Interviewer: What surface does this antibody Fv cover on its target, the Clostridium 6-carboxy-5,6,7,8-tetrahydropterin synthase?

Designer: A patch of loops and helices, rich in glutamates, with basic and hydrophobic side chains among them. All structures and outcomes here are computed, not measured.

Interviewer: The target sequence is: MFTYEVIKKVKFDAAHFIPEYKGKCRNIHGHTWFVEAGVKGNKLENGMLFDFTILKKELKSICDEFDHKFLNELEEFKELAPTAENIGRVIYEKIEDKLDKGLELSFIKVFENPDSWVTVTKD

The starting Fv is: VH: QVQLQQPGAELVKPGTSMKLSCKASGYAFTAAIMHWVKQRPGQGLEWIGMIYPGIGRTKYNENFKSKATLTVDKSSSTAYMQFSSLTSEDSAVYYCVRQEIPDSIDDELKVYWGQGTTLTVSS VL: DIVLTQSPASLAVSLGQRATISCRASESVTHSRRNFLHWYQQKPGQPPKLLIFRASELQSGIPVRFSGSGSRTDFTLTINPVEADDVATYYCHQDTVKSTTFGSGTKLEIK

Numbering is sequential along each chain, with binder residues marked VH or VL. Where does the first candidate, VH Q99L/VL D95Y, land relative to the start?

Designer: Above it in predicted binding, so it becomes the running best. VL D95, in CDR-L3, forms a salt bridge with target K78 but sits near the like-charged E79. Tyrosine packs against both and makes a backbone hydrogen bond with K78. VH 99, in CDR-H3, only grazes the target either way. Relieving repulsion may help, but the mutations come together, so neither earns sole credit.

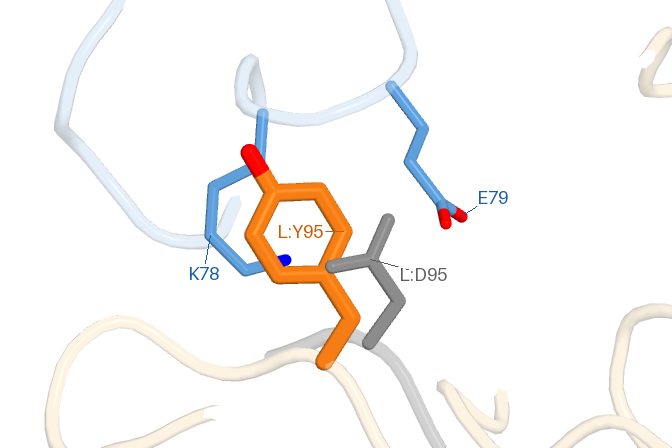
VL D95Y beside target K78 and E79, with the old side chain gray, the new one orange and target residues blue. Throughout, dashed lines are the polar contacts of just the one model drawn; the text goes by what most predictions agree on, which may be fewer bonds.

Interviewer: Does VH I101L/VL T96S weaken or strengthen the association?

Designer: Neither, as modelled, so the running best stays. In CDR-H3, VH L101 keeps isoleucine's contacts with target P19 and E79 but loses L80 and A81. VL 96 brushes target E75 and K78 before and after. The contacts don't explain why the lost packing is tolerated.

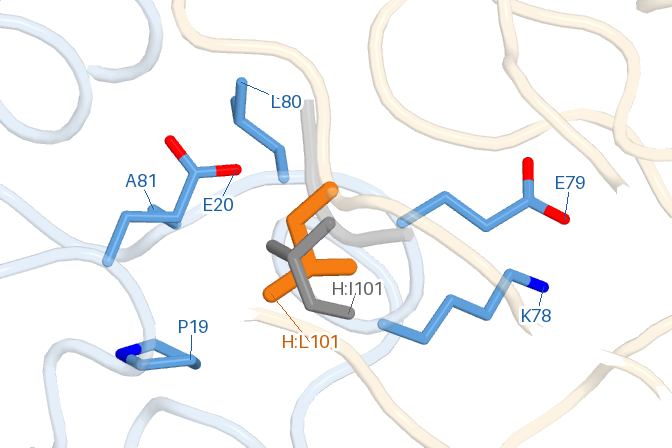
VH I101L near target P19, E79, L80 and A81.

Interviewer: How does VH L99V/VL Y95F fare against the running best?

Designer: It is predicted to fare better, and both mutations carry forward. VH V99 remains at the edge of target E79, and VL F95 keeps the ring against target K78 and E79. Hydrogen bonds disappear between VL 95 and target K78, VL R33 and target E93, and VL H38 and target E79, so the contacts offer no clear reason for the gain.

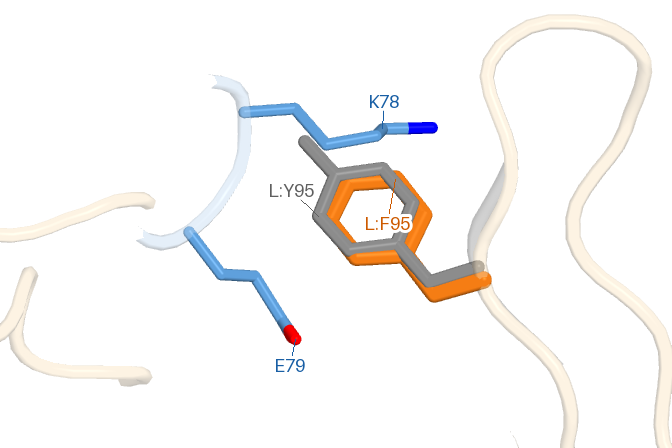
VL Y95F beside target K78 and E79.

Interviewer: If we introduce VL S32K, should we expect improvement?

Designer: No, expect a steep decline. VL S32, in CDR-L1, hydrogen-bonds to target K94. The lysine variant cannot be placed reliably, but a long positive side chain would plausibly crowd and repel that target lysine. Serine stays.

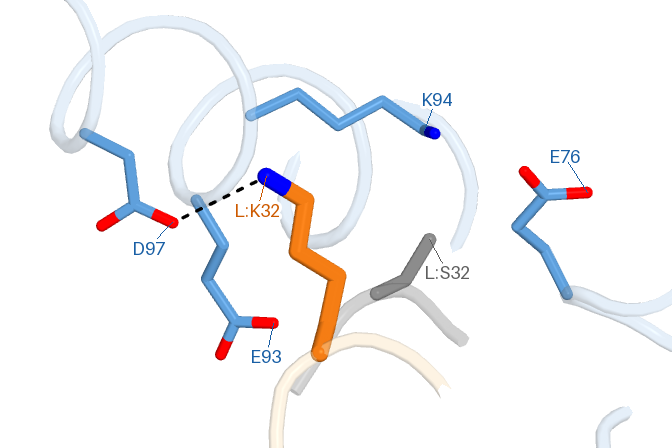
VL S32K near target E93, K94 and D97.

Interviewer: Is VH R57Y positive, negative or null for affinity?

Designer: Strongly negative, by prediction, so it is dropped. VH R57, in CDR-H2, lies against target F70 and E73 and pairs its charge with E73. Tyrosine cannot supply that salt bridge, which may explain the result, though its own placement is too uncertain to interpret.

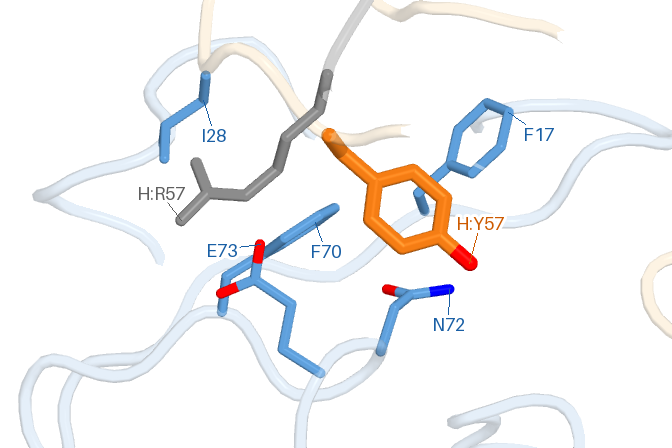
VH R57Y near target F70, N72 and E73.

Interviewer: Does VH A31E/I55T favour or disfavour binding?

Designer: It heavily disfavours predicted binding and is not kept. VH A31, in CDR-H1, rests against target E20, while VH I55, in CDR-H2, covers target F17 and I28. No dependable bound arrangement emerges for the variant. Glutamate could repel target E20, and threonine offers less hydrophobic surface, so either or both could be responsible.

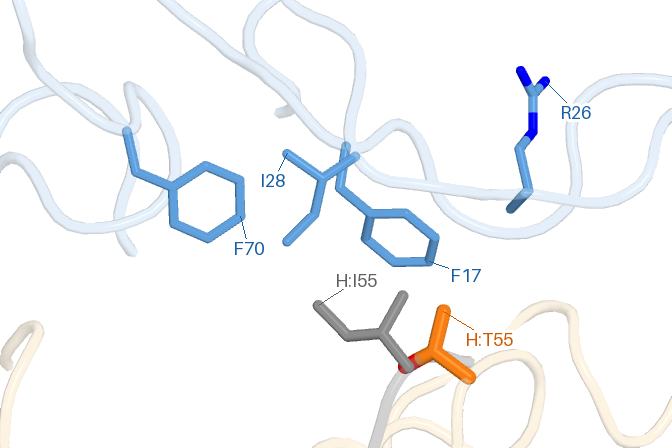
VH I55T near target F17, I28 and F70.

Interviewer: Where does VH I105V land relative to the running best?

Designer: On par in the predictions, so isoleucine stays. Both side chains at this CDR-H3 position meet target L80 and R89, suggesting that the extra carbon is dispensable. Elsewhere, VH I55 picks up target F70 without evident benefit.

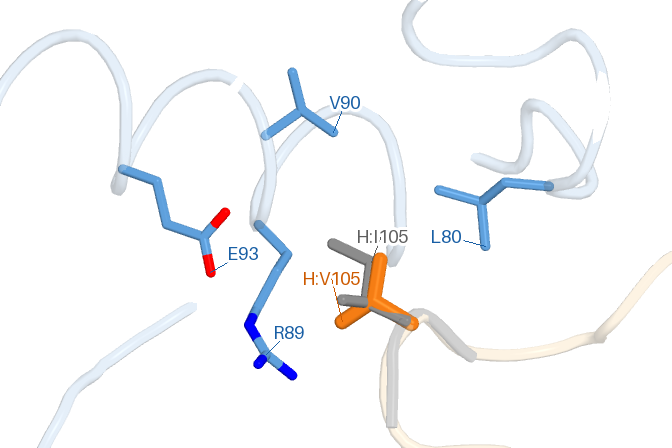
VH I105V near target L80, R89 and V90.

Interviewer: Does VL F95D weaken or strengthen the association?

Designer: It weakens the modelled association, so phenylalanine stays. Aspartate still touches target K78 and restores the salt bridge, but trades packing against target E79 for a close like charge. VL F36 and VL H38 regain contacts with that glutamate, apparently without compensating. A neutral ring seems to suit these oppositely charged neighbours better than an acid does.

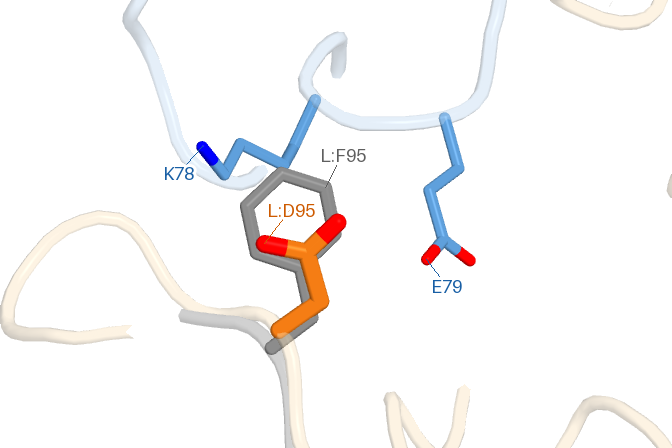
VL F95D beside target K78 and E79.

Interviewer: How does VH Y52M fare?

Designer: Better, as computed, and it becomes the running best. Both residues at this CDR-H2 position only skim target N72, so direct contacts explain little. However, VH I55 gains packing against target F70, and VL R33 recovers its hydrogen bond to the target E93 backbone. Flexible methionine may let the interface settle more closely.

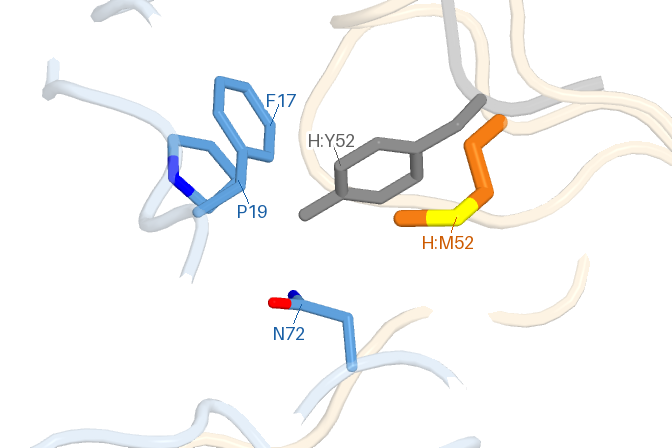
VH Y52M near target F17, P19 and N72.

Interviewer: On this background, should we expect VH R57Y to improve the binder?

Designer: No, expect a large decline. Tyrosine touches and hydrogen-bonds to target E73, but arginine's salt bridge and its contact with target F70 are gone. A neutral hydrogen bond appears a poor substitute, and arginine stays.

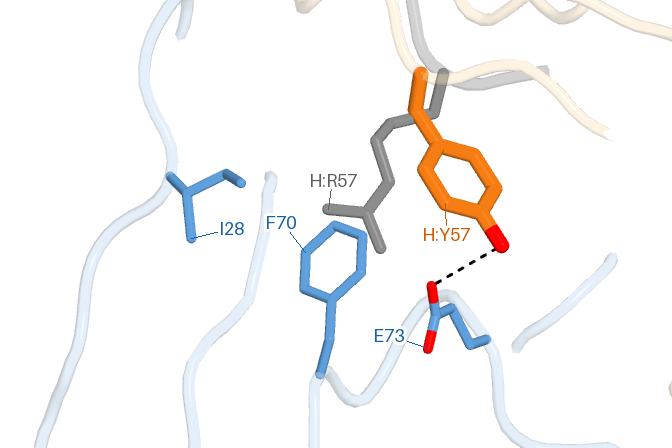
VH R57Y near target I28, F70 and E73.

Interviewer: How would you rate VL R34T for affinity?

Designer: Negative, by prediction, so it is set aside. VL R34, in CDR-L1, forms a salt bridge with target E93 while sitting near the positive target R89. The shorter threonine makes no lasting contact. The attraction lost probably outweighs the repulsion relieved.

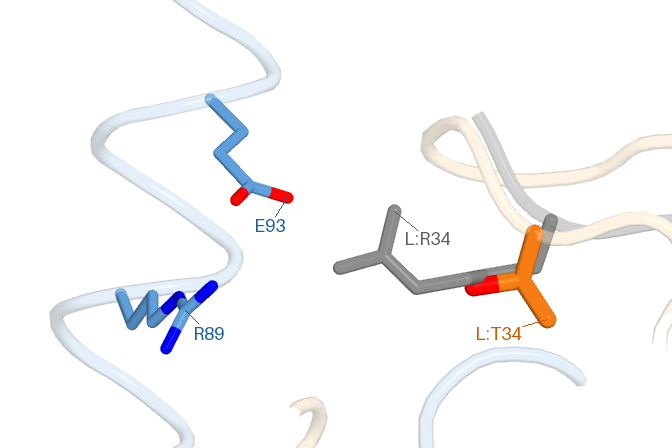
VL R34T beside target R89 and E93.

Interviewer: Does VH P102L favour or disfavour binding?

Designer: It favours modelled binding and carries forward. In CDR-H3, proline contacts target E79 and shares a backbone-to-backbone hydrogen bond with target A81. Leucine keeps both, adding packing against target L80 and a second such bond with target E79. Unlike proline, it has a backbone NH to donate, which plausibly explains that bond. Elsewhere, VH T30 gains a hydrogen bond to the target E20 backbone, while VH V99 and VH I101 settle against target E79 and P19, respectively.

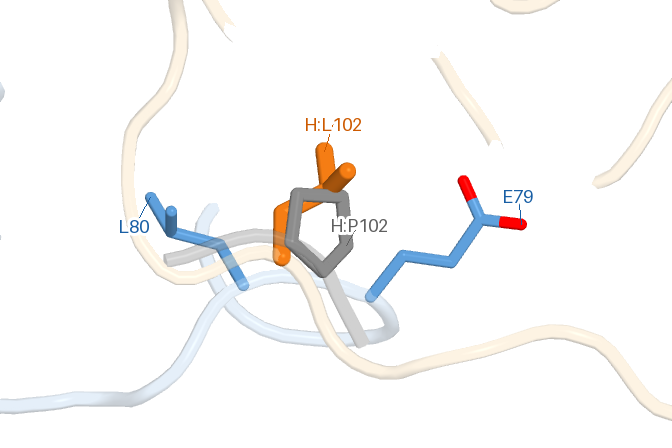
VH P102L beside target E79 and L80.

Interviewer: Where does VL F95T land?

Designer: Below the running best in predicted binding, so it is not kept. Threonine preserves the backbone hydrogen bond that phenylalanine now makes with target K78, but loses the packing against K78 and E79. VH T30 loses its bond to target E20, VH L102 loses its packing with target E79, and VL V97 shifts from target L74 to K78. Avoiding an acid is apparently not enough here, and the ring's bulk seems to matter too.

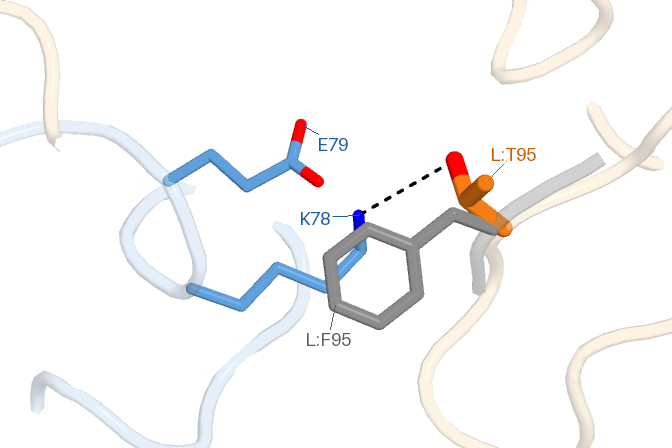
VL F95T beside target K78 and E79.

Interviewer: Does VH M52Y weaken or strengthen the association?

Designer: It is predicted to weaken it, so methionine stays. Methionine now nestles against target N72, which tyrosine hardly reaches. The reversal also costs the bond between VH T30 and target E20, and the packing of VH V99 and VH I101 against target E79. The rigid ring may disturb how the neighbouring loops sit.

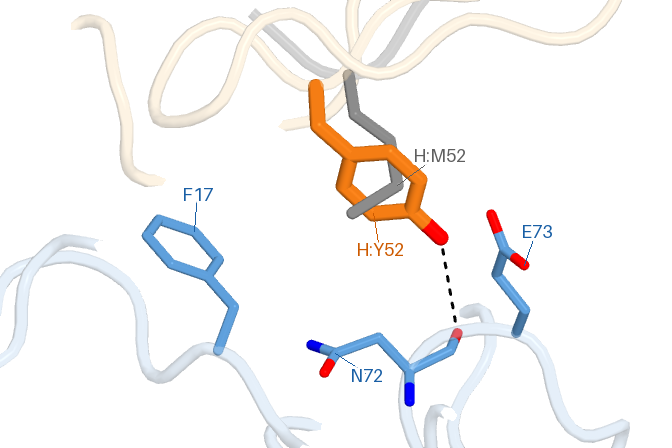
VH M52Y near target F17, N72 and E73.

Interviewer: Which design is best overall?

Designer: The one carrying VH Y52M/Q99V/P102L and VL D95F. Its predicted binding is far better than the start's, and its interface is modelled with confidence.

Its sequence is: VH: QVQLQQPGAELVKPGTSMKLSCKASGYAFTAAIMHWVKQRPGQGLEWIGMIMPGIGRTKYNENFKSKATLTVDKSSSTAYMQFSSLTSEDSAVYYCVRVEILDSIDDELKVYWGQGTTLTVSS VL: DIVLTQSPASLAVSLGQRATISCRASESVTHSRRNFLHWYQQKPGQPPKLLIFRASELQSGIPVRFSGSGSRTDFTLTINPVEADDVATYYCHQFTVKSTTFGSGTKLEIK

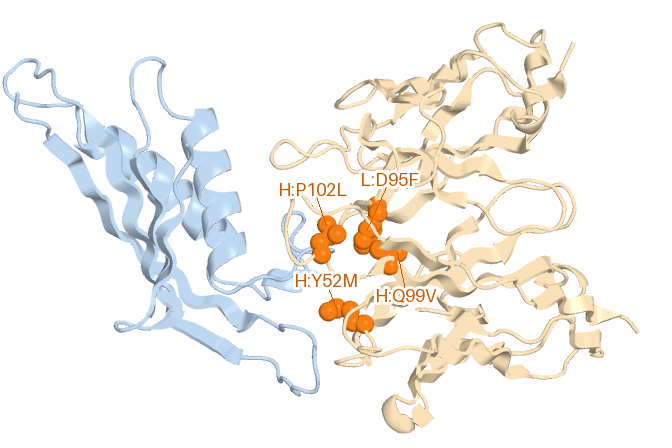
The whole final complex, with the target pale blue, the binder pale orange and side chains that differ from the start as orange spheres.

Interviewer: What does this target want from a binder?

Designer: The predictions favour nonpolar packing and backbone hydrogen bonds along the target loop from K78 to A81, with an aromatic ring at VL 95 and leucine at VH 102. Aliphatic residues at VH 99, 101 and 105 surround that loop, and VH 105 accepts valine or isoleucine. In CDR-H2, they favour methionine over tyrosine at VH 52, alongside VH I55 on target F17, I28 and F70. They also favour arginines at VH 57 and VL 34, facing target E73 and E93, and a small, neutral serine at VL 32 beside target K94.

They argue against removing those arginines, placing lysine at VL 32, putting aspartate or threonine at VL 95, or combining an acid at VH 31 with threonine at VH 55.